# Reading a nanobody's interface with the RNase P protein

The target is the protein component of bacterial ribonuclease P, the enzyme that trims the 5′ leader from precursor tRNAs. The site in question spans helices, strands and a short loop, and it mixes aromatic and aliphatic side chains with several arginines.

Target sequence: MIWSIRERRTFDELVRRGSRVRTATLWCTCLPLPDSTPPRVAFAIGRAVGSAVVRNRLRRRLRMLISAEQLPPGLYLLGARPPVTKRTFEELRMEVQALCERIRAAQIRAAQIRGVT

Starting nanobody sequence: DVQLVESGGGLVQPGGSLRLSCAASGFTQSILVMGWFRQAPGKEREFIGAIFVDIGFTYYAVSEKGRFTISRDNSKNTLYLQMNSLRPEDTAVYYCAARGEDPPETKRENYDYWGQGTLVTVSS

The two are predicted to dock like this:
Amino acid sequence: MIWSIRERRTFDELVRRGSRVRTATLWCTCLPLPDSTPPRVAFAIGRAVGSAVVRNRLRRRLRMLISAEQLPPGLYLLGARPPVTKRTFEELRMEVQALCERIRAAQIRAAQIRGVT
Amino acid sequence: DVQLVESGGGLVQPGGSLRLSCAASGFTQSILVMGWFRQAPGKEREFIGAIFVDIGFTYYAVSEKGRFTISRDNSKNTLYLQMNSLRPEDTAVYYCAARGEDPPETKRENYDYWGQGTLVTVSS
Repeated sequence: MIWSIRERRTFDELVRRGSRVRTATLWCTCLPLPDSTPPRVAFAIGRAVGSAVVRNRLRRRLRMLISAEQLPPGLYLLGARPPVTKRTFEELRMEVQALCERIRAAQIRAAQIRGVT
Repeated sequence: DVQLVESGGGLVQPGGSLRLSCAASGFTQSILVMGWFRQAPGKEREFIGAIFVDIGFTYYAVSEKGRFTISRDNSKNTLYLQMNSLRPEDTAVYYCAARGEDPPETKRENYDYWGQGTLVTVSS
């Protein structure tokens, strides 16, 4: 289950402290929060991507695909670049999969650094 | 092509308030984030805060939380910075900046468009 990020303070922390990952047309800023269950997700899809109809469709597809990836607890801000609109659904699914692999790798590395220090 | 024009700078007494404006024009649909920076004499340009223009989420430098408020006009393309309880150390040139498609950032080198700046002087 994924919830929307709703608090101003939460966004300040995510932007300041979050890890950045990206693929060809998607990006994510992510911050692990072990006591934040389920994961909280917001979307930053700007007008350069397309019309409101196009953006709403993309948000719905991304929400479904991200929910299937079982992201660990934390804050996630997901965005897209304009070329994303040229992706088929299957291409988008594969790109979300790749993005989430990078998110998990970044969160594992962040946990190891904190644990070592 | 995006143009940013700041206004509202001037001389203000310590403890006073000032509201800066930034008008965006040109190909503004390319803008995802608008923000404010400032540069005091002899110092590097520093981040104040920014807003996601389409979704309205704001984020601030830790040091500026509480005295400065970023907002935008619902008629769009105009960003504001409300500054309260001004101090002499707030004297600086204030810059409006904008960026497109990338993750949110606080560093100057990650912003694509810049205004010319507006001078704020806090002095008795």

Every structure and outcome here comes from a computational prediction, and none from a binding experiment. Residues are numbered sequentially along each chain, without an antibody numbering scheme.

In the starting model, the binder's CDR1 makes backbone hydrogen bonds near target Arg47 and Ala48. CDR2 covers target Phe11, Val15, Ala44 and Leu77 and also reaches Arg47, while CDR3 lies against target Arg20 and Trp27. Each candidate is built on the best design so far and compared with it.

## CDR3 and CDR2 around target Arg20, Val15 and Arg47

E105F, in CDR3, is computed to be unfavorable. Binder Glu105 forms a salt bridge with target Arg20, and with phenylalanine there the model finds no reliable placement for the binder. Giving up the negative charge opposite that arginine is the likely cost.

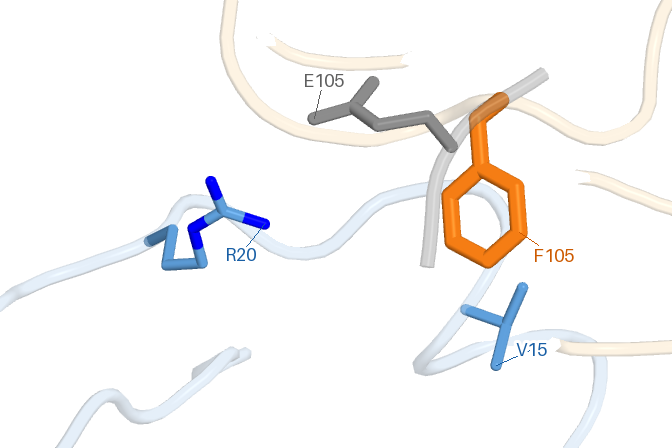
E105F beside target Val15 and Arg20, with the old side chain in gray, the new one in orange and target residues in blue. Only one of the repeated predictions is pictured each time, with dashes for its possible hydrogen bonds; the text counts only contacts that most of the models share.

Y59H, in CDR2, is predicted to weaken binding. Binder Tyr59 rests against Asp12 and Val15 on a target helix, whereas the histidine candidate has no dependable bound structure. Histidine keeps a ring, but a smaller and more polar one that may cover this surface less well.

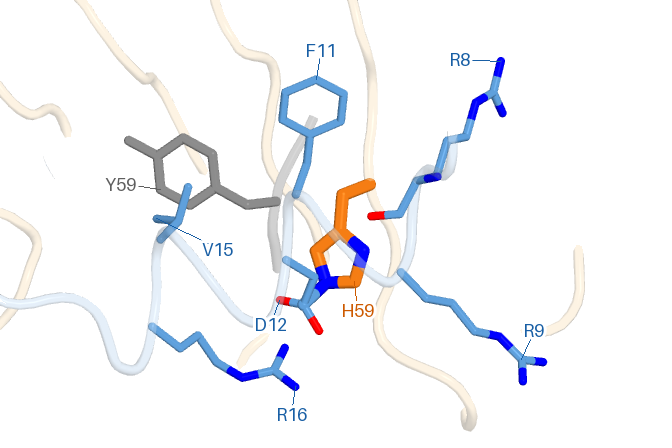
Y59H with target Arg8, Arg9, Phe11, Asp12, Val15 and Arg16.

With T106V, in CDR3, the modelled interface deteriorates. Binder Thr106 only grazes target Val15, and valine merely exchanges its hydroxyl for a methyl, yet the predicted complex becomes uncertain. So faint a contact does not explain the result.

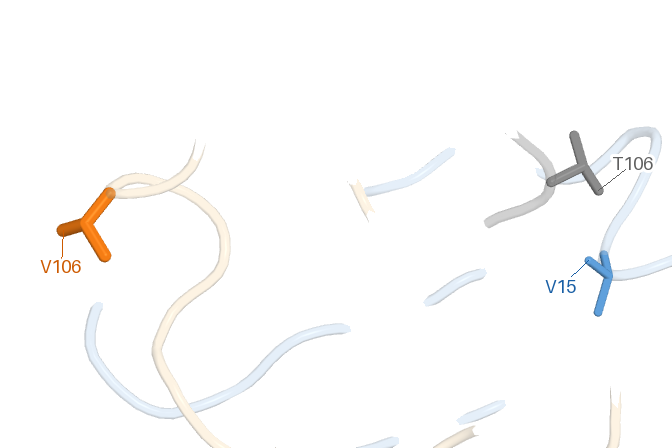
T106V near target Val15, with the candidate laid onto the earlier design's pose.

Predicted affinity decreases with D54Q, in CDR2. Binder Asp54 lies against target Arg47, forms a salt bridge with its side chain and hydrogen-bonds to its backbone. The glutamine candidate cannot be positioned with confidence. Glutamine can still hydrogen-bond, but it is neutral and longer, so it probably fits both the charge and the spacing less well.

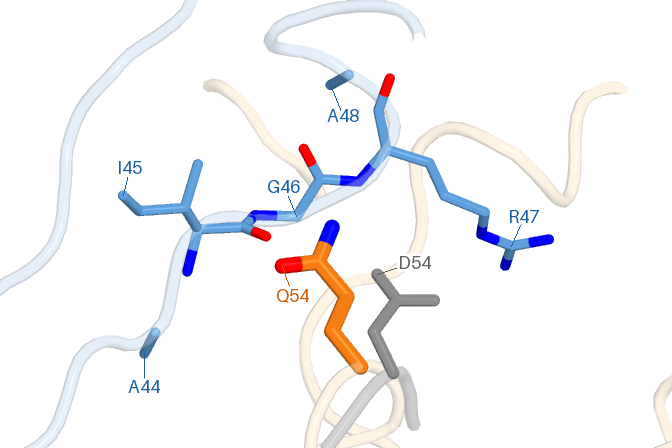
D54Q laid onto the earlier design's pose, beside target residues Ala44 through Ala48.

E105K is inferior by the score to the starting design. The binder's salt bridge to target Arg20 is no longer possible, and no trustworthy arrangement emerges in its place. Lysine would bring a positive charge toward the arginine, plausibly turning attraction into repulsion.

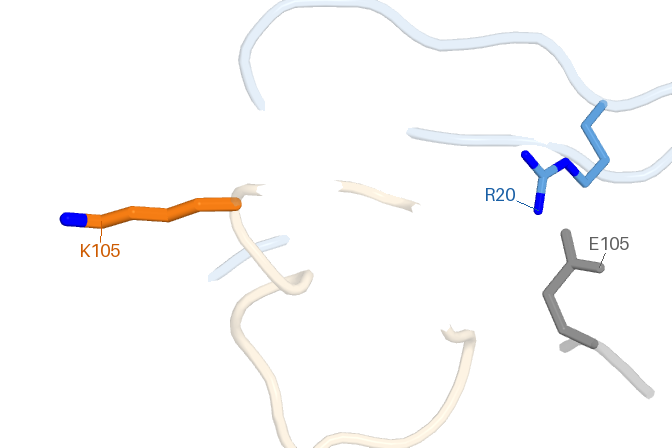
E105K laid onto the earlier design's pose, next to target Arg20.

E105D leaves predicted affinity about the same. The shorter aspartate only brushes target Arg20 where glutamate makes a salt bridge, and binder Ile55 loses its packing against target Ala44. Set beside phenylalanine and lysine, this suggests that a negative charge here matters more than the exact bridge geometry. The substitution is not carried forward.

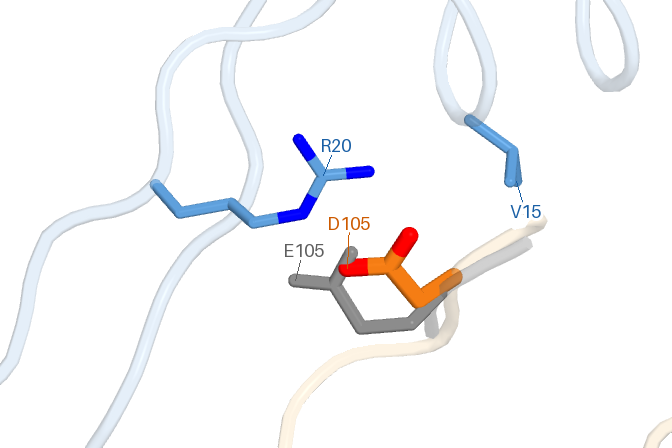
E105D with target Val15 and Arg20.

Y59M is computed to be unfavorable. The binder tyrosine's contacts with target Asp12 and Val15 give way to a complex the model cannot settle. Methionine is hydrophobic but flexible and has no flat face, so hydrophobicity alone seems insufficient against this helix. The starting design remains the best design so far.

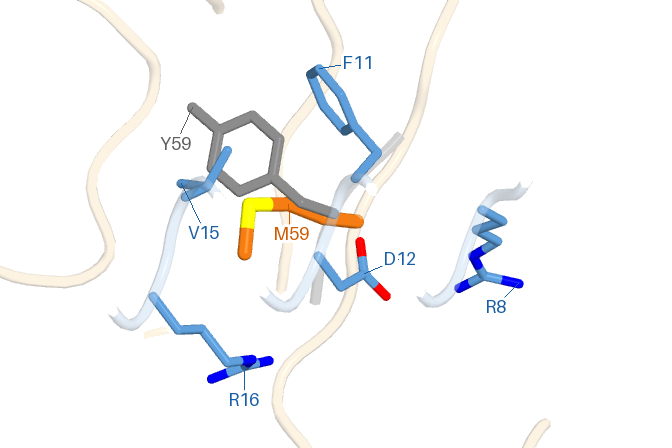
Y59M with target Arg8, Phe11, Asp12, Val15 and Arg16.

## CDR1 and CDR2 near target Ala44

L32R, in CDR1, is predicted to strengthen binding and is carried forward. Binder Leu32 makes only glancing contact with target Trp27, Ala44 and Gly46, and the arginine is similarly light on target Ala48.

The larger changes occur elsewhere. Binder Asp54 gains packing against target Gly46, while binder Thr28 and Gln29 lose their backbone hydrogen bonds to target Arg47 and Ala48, and binder Tyr59 comes off target Asp12. The binder may be settling a little differently, but these contacts do not clearly account for the gain.

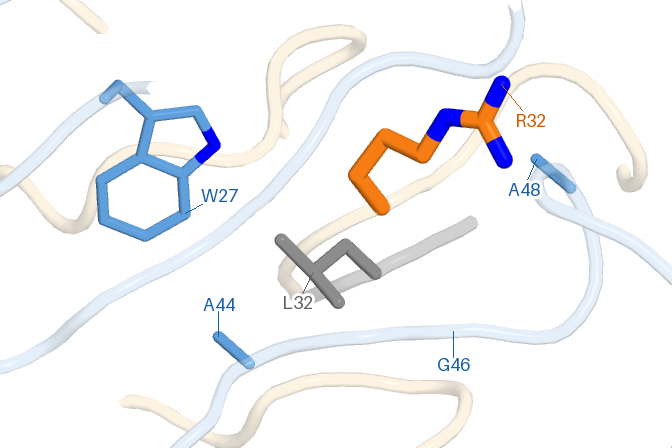
L32R with target Trp27, Ala44, Gly46 and Ala48.

Adding F52L, in CDR2, gives a candidate that is superior by the score, making L32R/F52L the best design so far. Before the substitution, binder Phe52 sits against target Phe11 and Leu77; leucine only just reaches Phe11. Binder Tyr59 regains target Asp12, while binder Asp54 loses its packing and salt bridge with target Arg47. A smaller side chain may give its neighbors room, although the contacts alone leave the reason open.

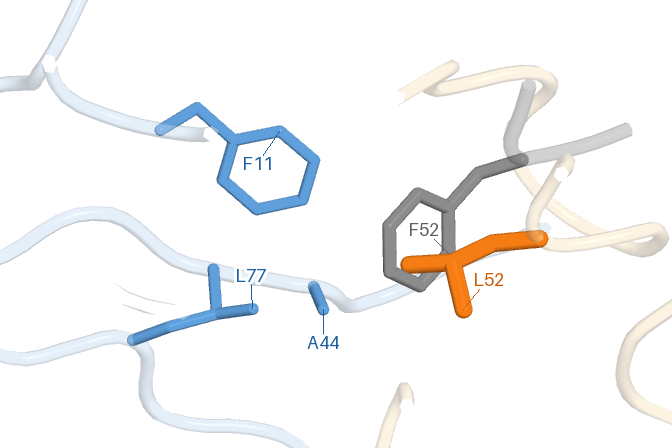
F52L with target Phe11, Ala44 and Leu77.

## The aromatic surfaces of target Trp27 and Phe11

With P103Y, in CDR3, predicted affinity decreases sharply. Binder Pro103 lies against target Trp27, and the tyrosine candidate yields no credible docking. Proline often stacks well on aromatic rings and also restrains the backbone, so the substitution may disturb both the contact and the shape of the loop.

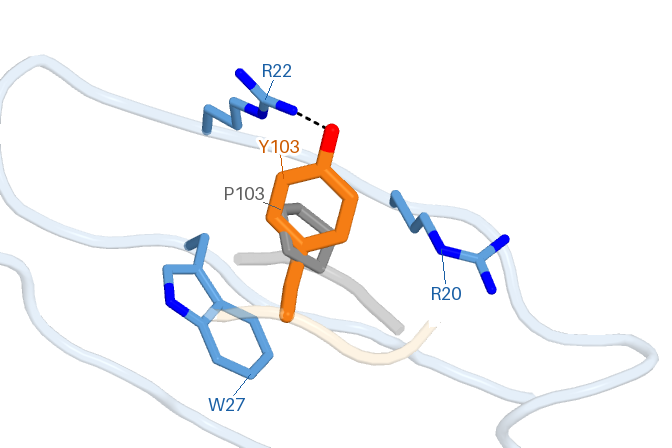
P103Y with target Arg20, Arg22 and Trp27.

F57E, in CDR2, is computed to be strongly unfavorable. In the best design so far, binder Phe57 nestles against target Ile5 and Phe11; with glutamate, the binding mode is unresolved. The probable explanation is that a nonpolar patch loses its covering ring and receives a charge that is costly to remove from water.

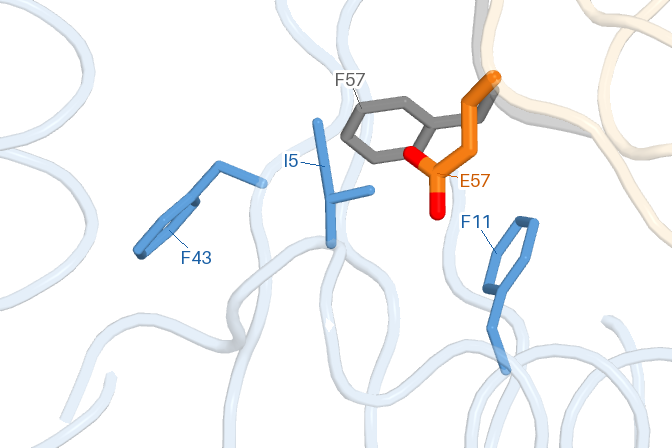
F57E laid onto the earlier design's pose, with target Ile5, Phe11 and Phe43.

## CDR2 and CDR3 across the target's strands and helix

With I55E, in CDR2, the modelled interface improves greatly, and L32R/F52L/I55E becomes the best design so far. Binder Ile55 offers only packing against target Ala44. Glutamate keeps that contact and adds a hydrogen bond to the backbone of target Ile45. Next door, binder Asp54 recovers its packing and salt bridge with target Arg47, though binder Tyr59 again loses target Asp12.

Glutamate appears to do two jobs, with its methylenes covering the alanine and its carboxylate reaching a backbone amide. The contrast with position 57 suggests that an acid helps where it has a specific polar partner, and that the target's many arginines are not reason enough to add one.

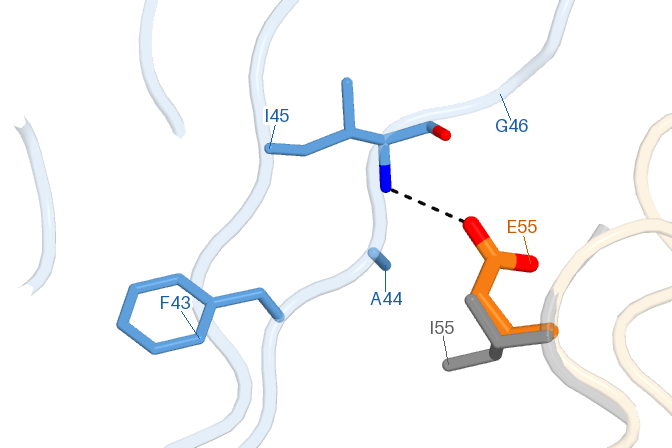
I55E with target Phe43, Ala44, Ile45 and Gly46, the old binder laid onto the new pose.

Y59F is computed to be roughly neutral. Binder Tyr59 now rests on target Phe11 and Val15, and phenylalanine does the same, although a salt bridge from Glu64 in the binder's framework to target Arg8 is lost. The hydroxyl therefore looks dispensable. Together with histidine and methionine, both tried on the starting design, this points to the six-membered aromatic ring as the useful feature. Tyr59 stays.

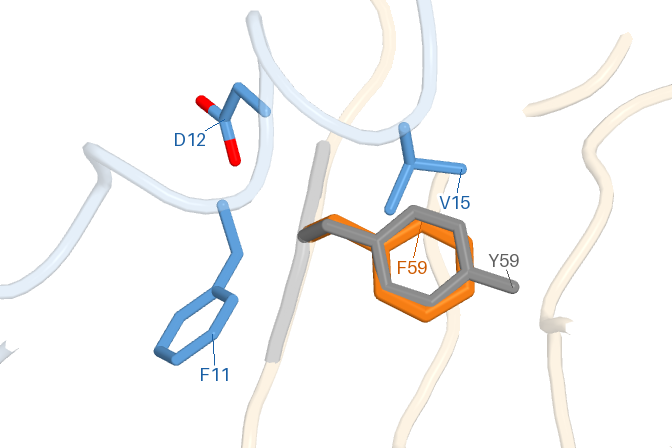
Y59F with target Phe11, Asp12 and Val15.

P103T is predicted to weaken binding substantially. Where binder Pro103 meets target Trp27, threonine leaves the model unsure how the proteins fit together. Since a small residue and a bulky one both fare badly, crowding alone is an unlikely cause. Proline's ring and its hold on the loop backbone are a better explanation.

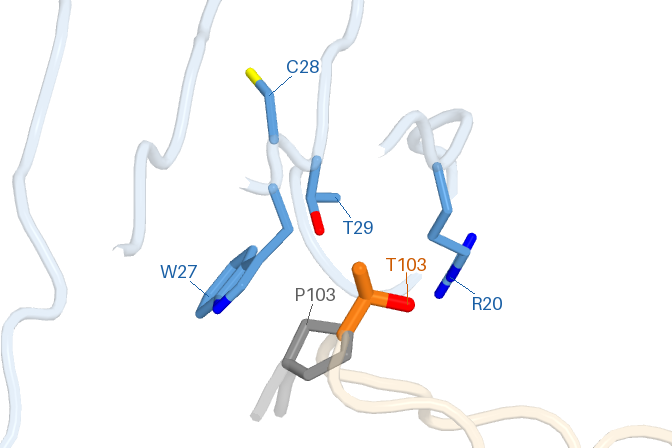
P103T with target Arg20, Trp27, Cys28 and Thr29.

E55D is far inferior by the score, so the glutamate is retained. Binder Glu55 touches target Ala44 and hydrogen-bonds to the Ile45 backbone, while the aspartate candidate has no well-defined complex. Aspartate has the same charge but one less methylene, so it may fall short of the backbone while also lacking the nonpolar surface that isoleucine or glutamate offers the alanine. The same shortening is tolerated at position 105, perhaps because the partner there is a flexible side chain.

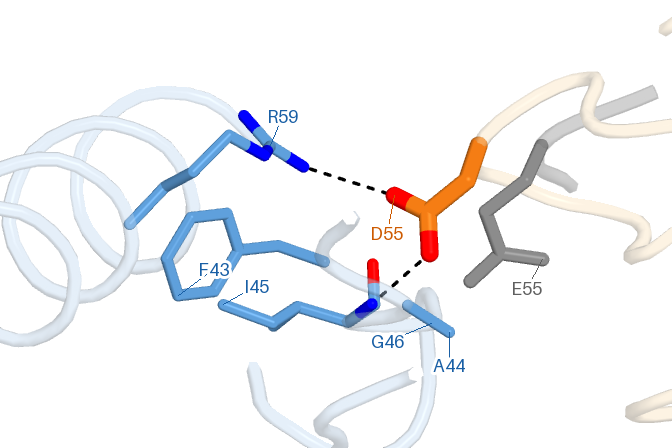
E55D with target Phe43, Ala44, Ile45, Gly46 and Arg59.

## The whole interface

The best design overall is L32R/F52L/I55E. It is predicted to bind far more strongly than the starting nanobody, and its interface is modelled with confidence.

Final nanobody sequence: DVQLVESGGGLVQPGGSLRLSCAASGFTQSIRVMGWFRQAPGKEREFIGAILVDEGFTYYAVSEKGRFTISRDNSKNTLYLQMNSLRPEDTAVYYCAARGEDPPETKRENYDYWGQGTLVTVSS

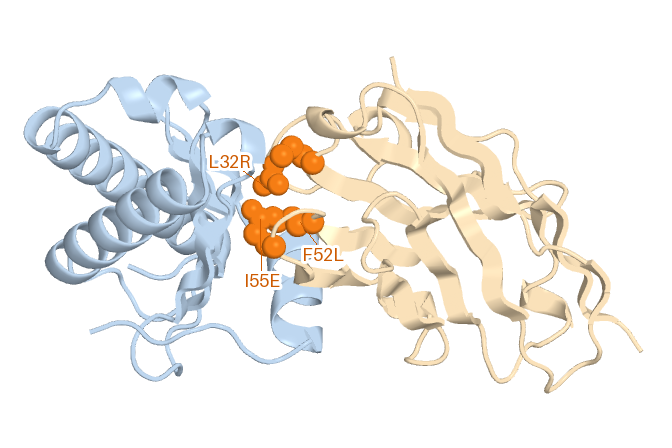
The final complex, with the target in pale blue, the binder in pale orange and the side chains changed by L32R/F52L/I55E as orange spheres.

The predictions favor a binder that meets the target's Ala44 to Arg47 stretch with two acids of particular lengths: Asp54 for target Arg47, and Glu55 for target Ala44 and the Ile45 backbone. Beside them they favor aromatic rings, with binder Phe57 against target Phe11, Ala42 and Leu77, and tyrosine or phenylalanine at 59 against target Phe11 and Val15.

In CDR3, they favor proline at 103 on target Trp27 and either acid at 105 near target Arg20. Binder Asp102 and Pro104 also cover that tryptophan, and framework residues Tyr60, Val62, Glu64 and Phe68 engage the target helix bearing Arg8, Asp12 and Arg16, but no candidate tests those positions. Arginine at 32 and leucine at 52 are preferred to the starting residues despite making little direct contact.

The substitutions to avoid, by these predictions, are those that replace Pro103, put an acid at 57, shorten Glu55, trade the ring at 59 for histidine or methionine, remove the negative charge at 54 or 105, or turn Thr106 into valine.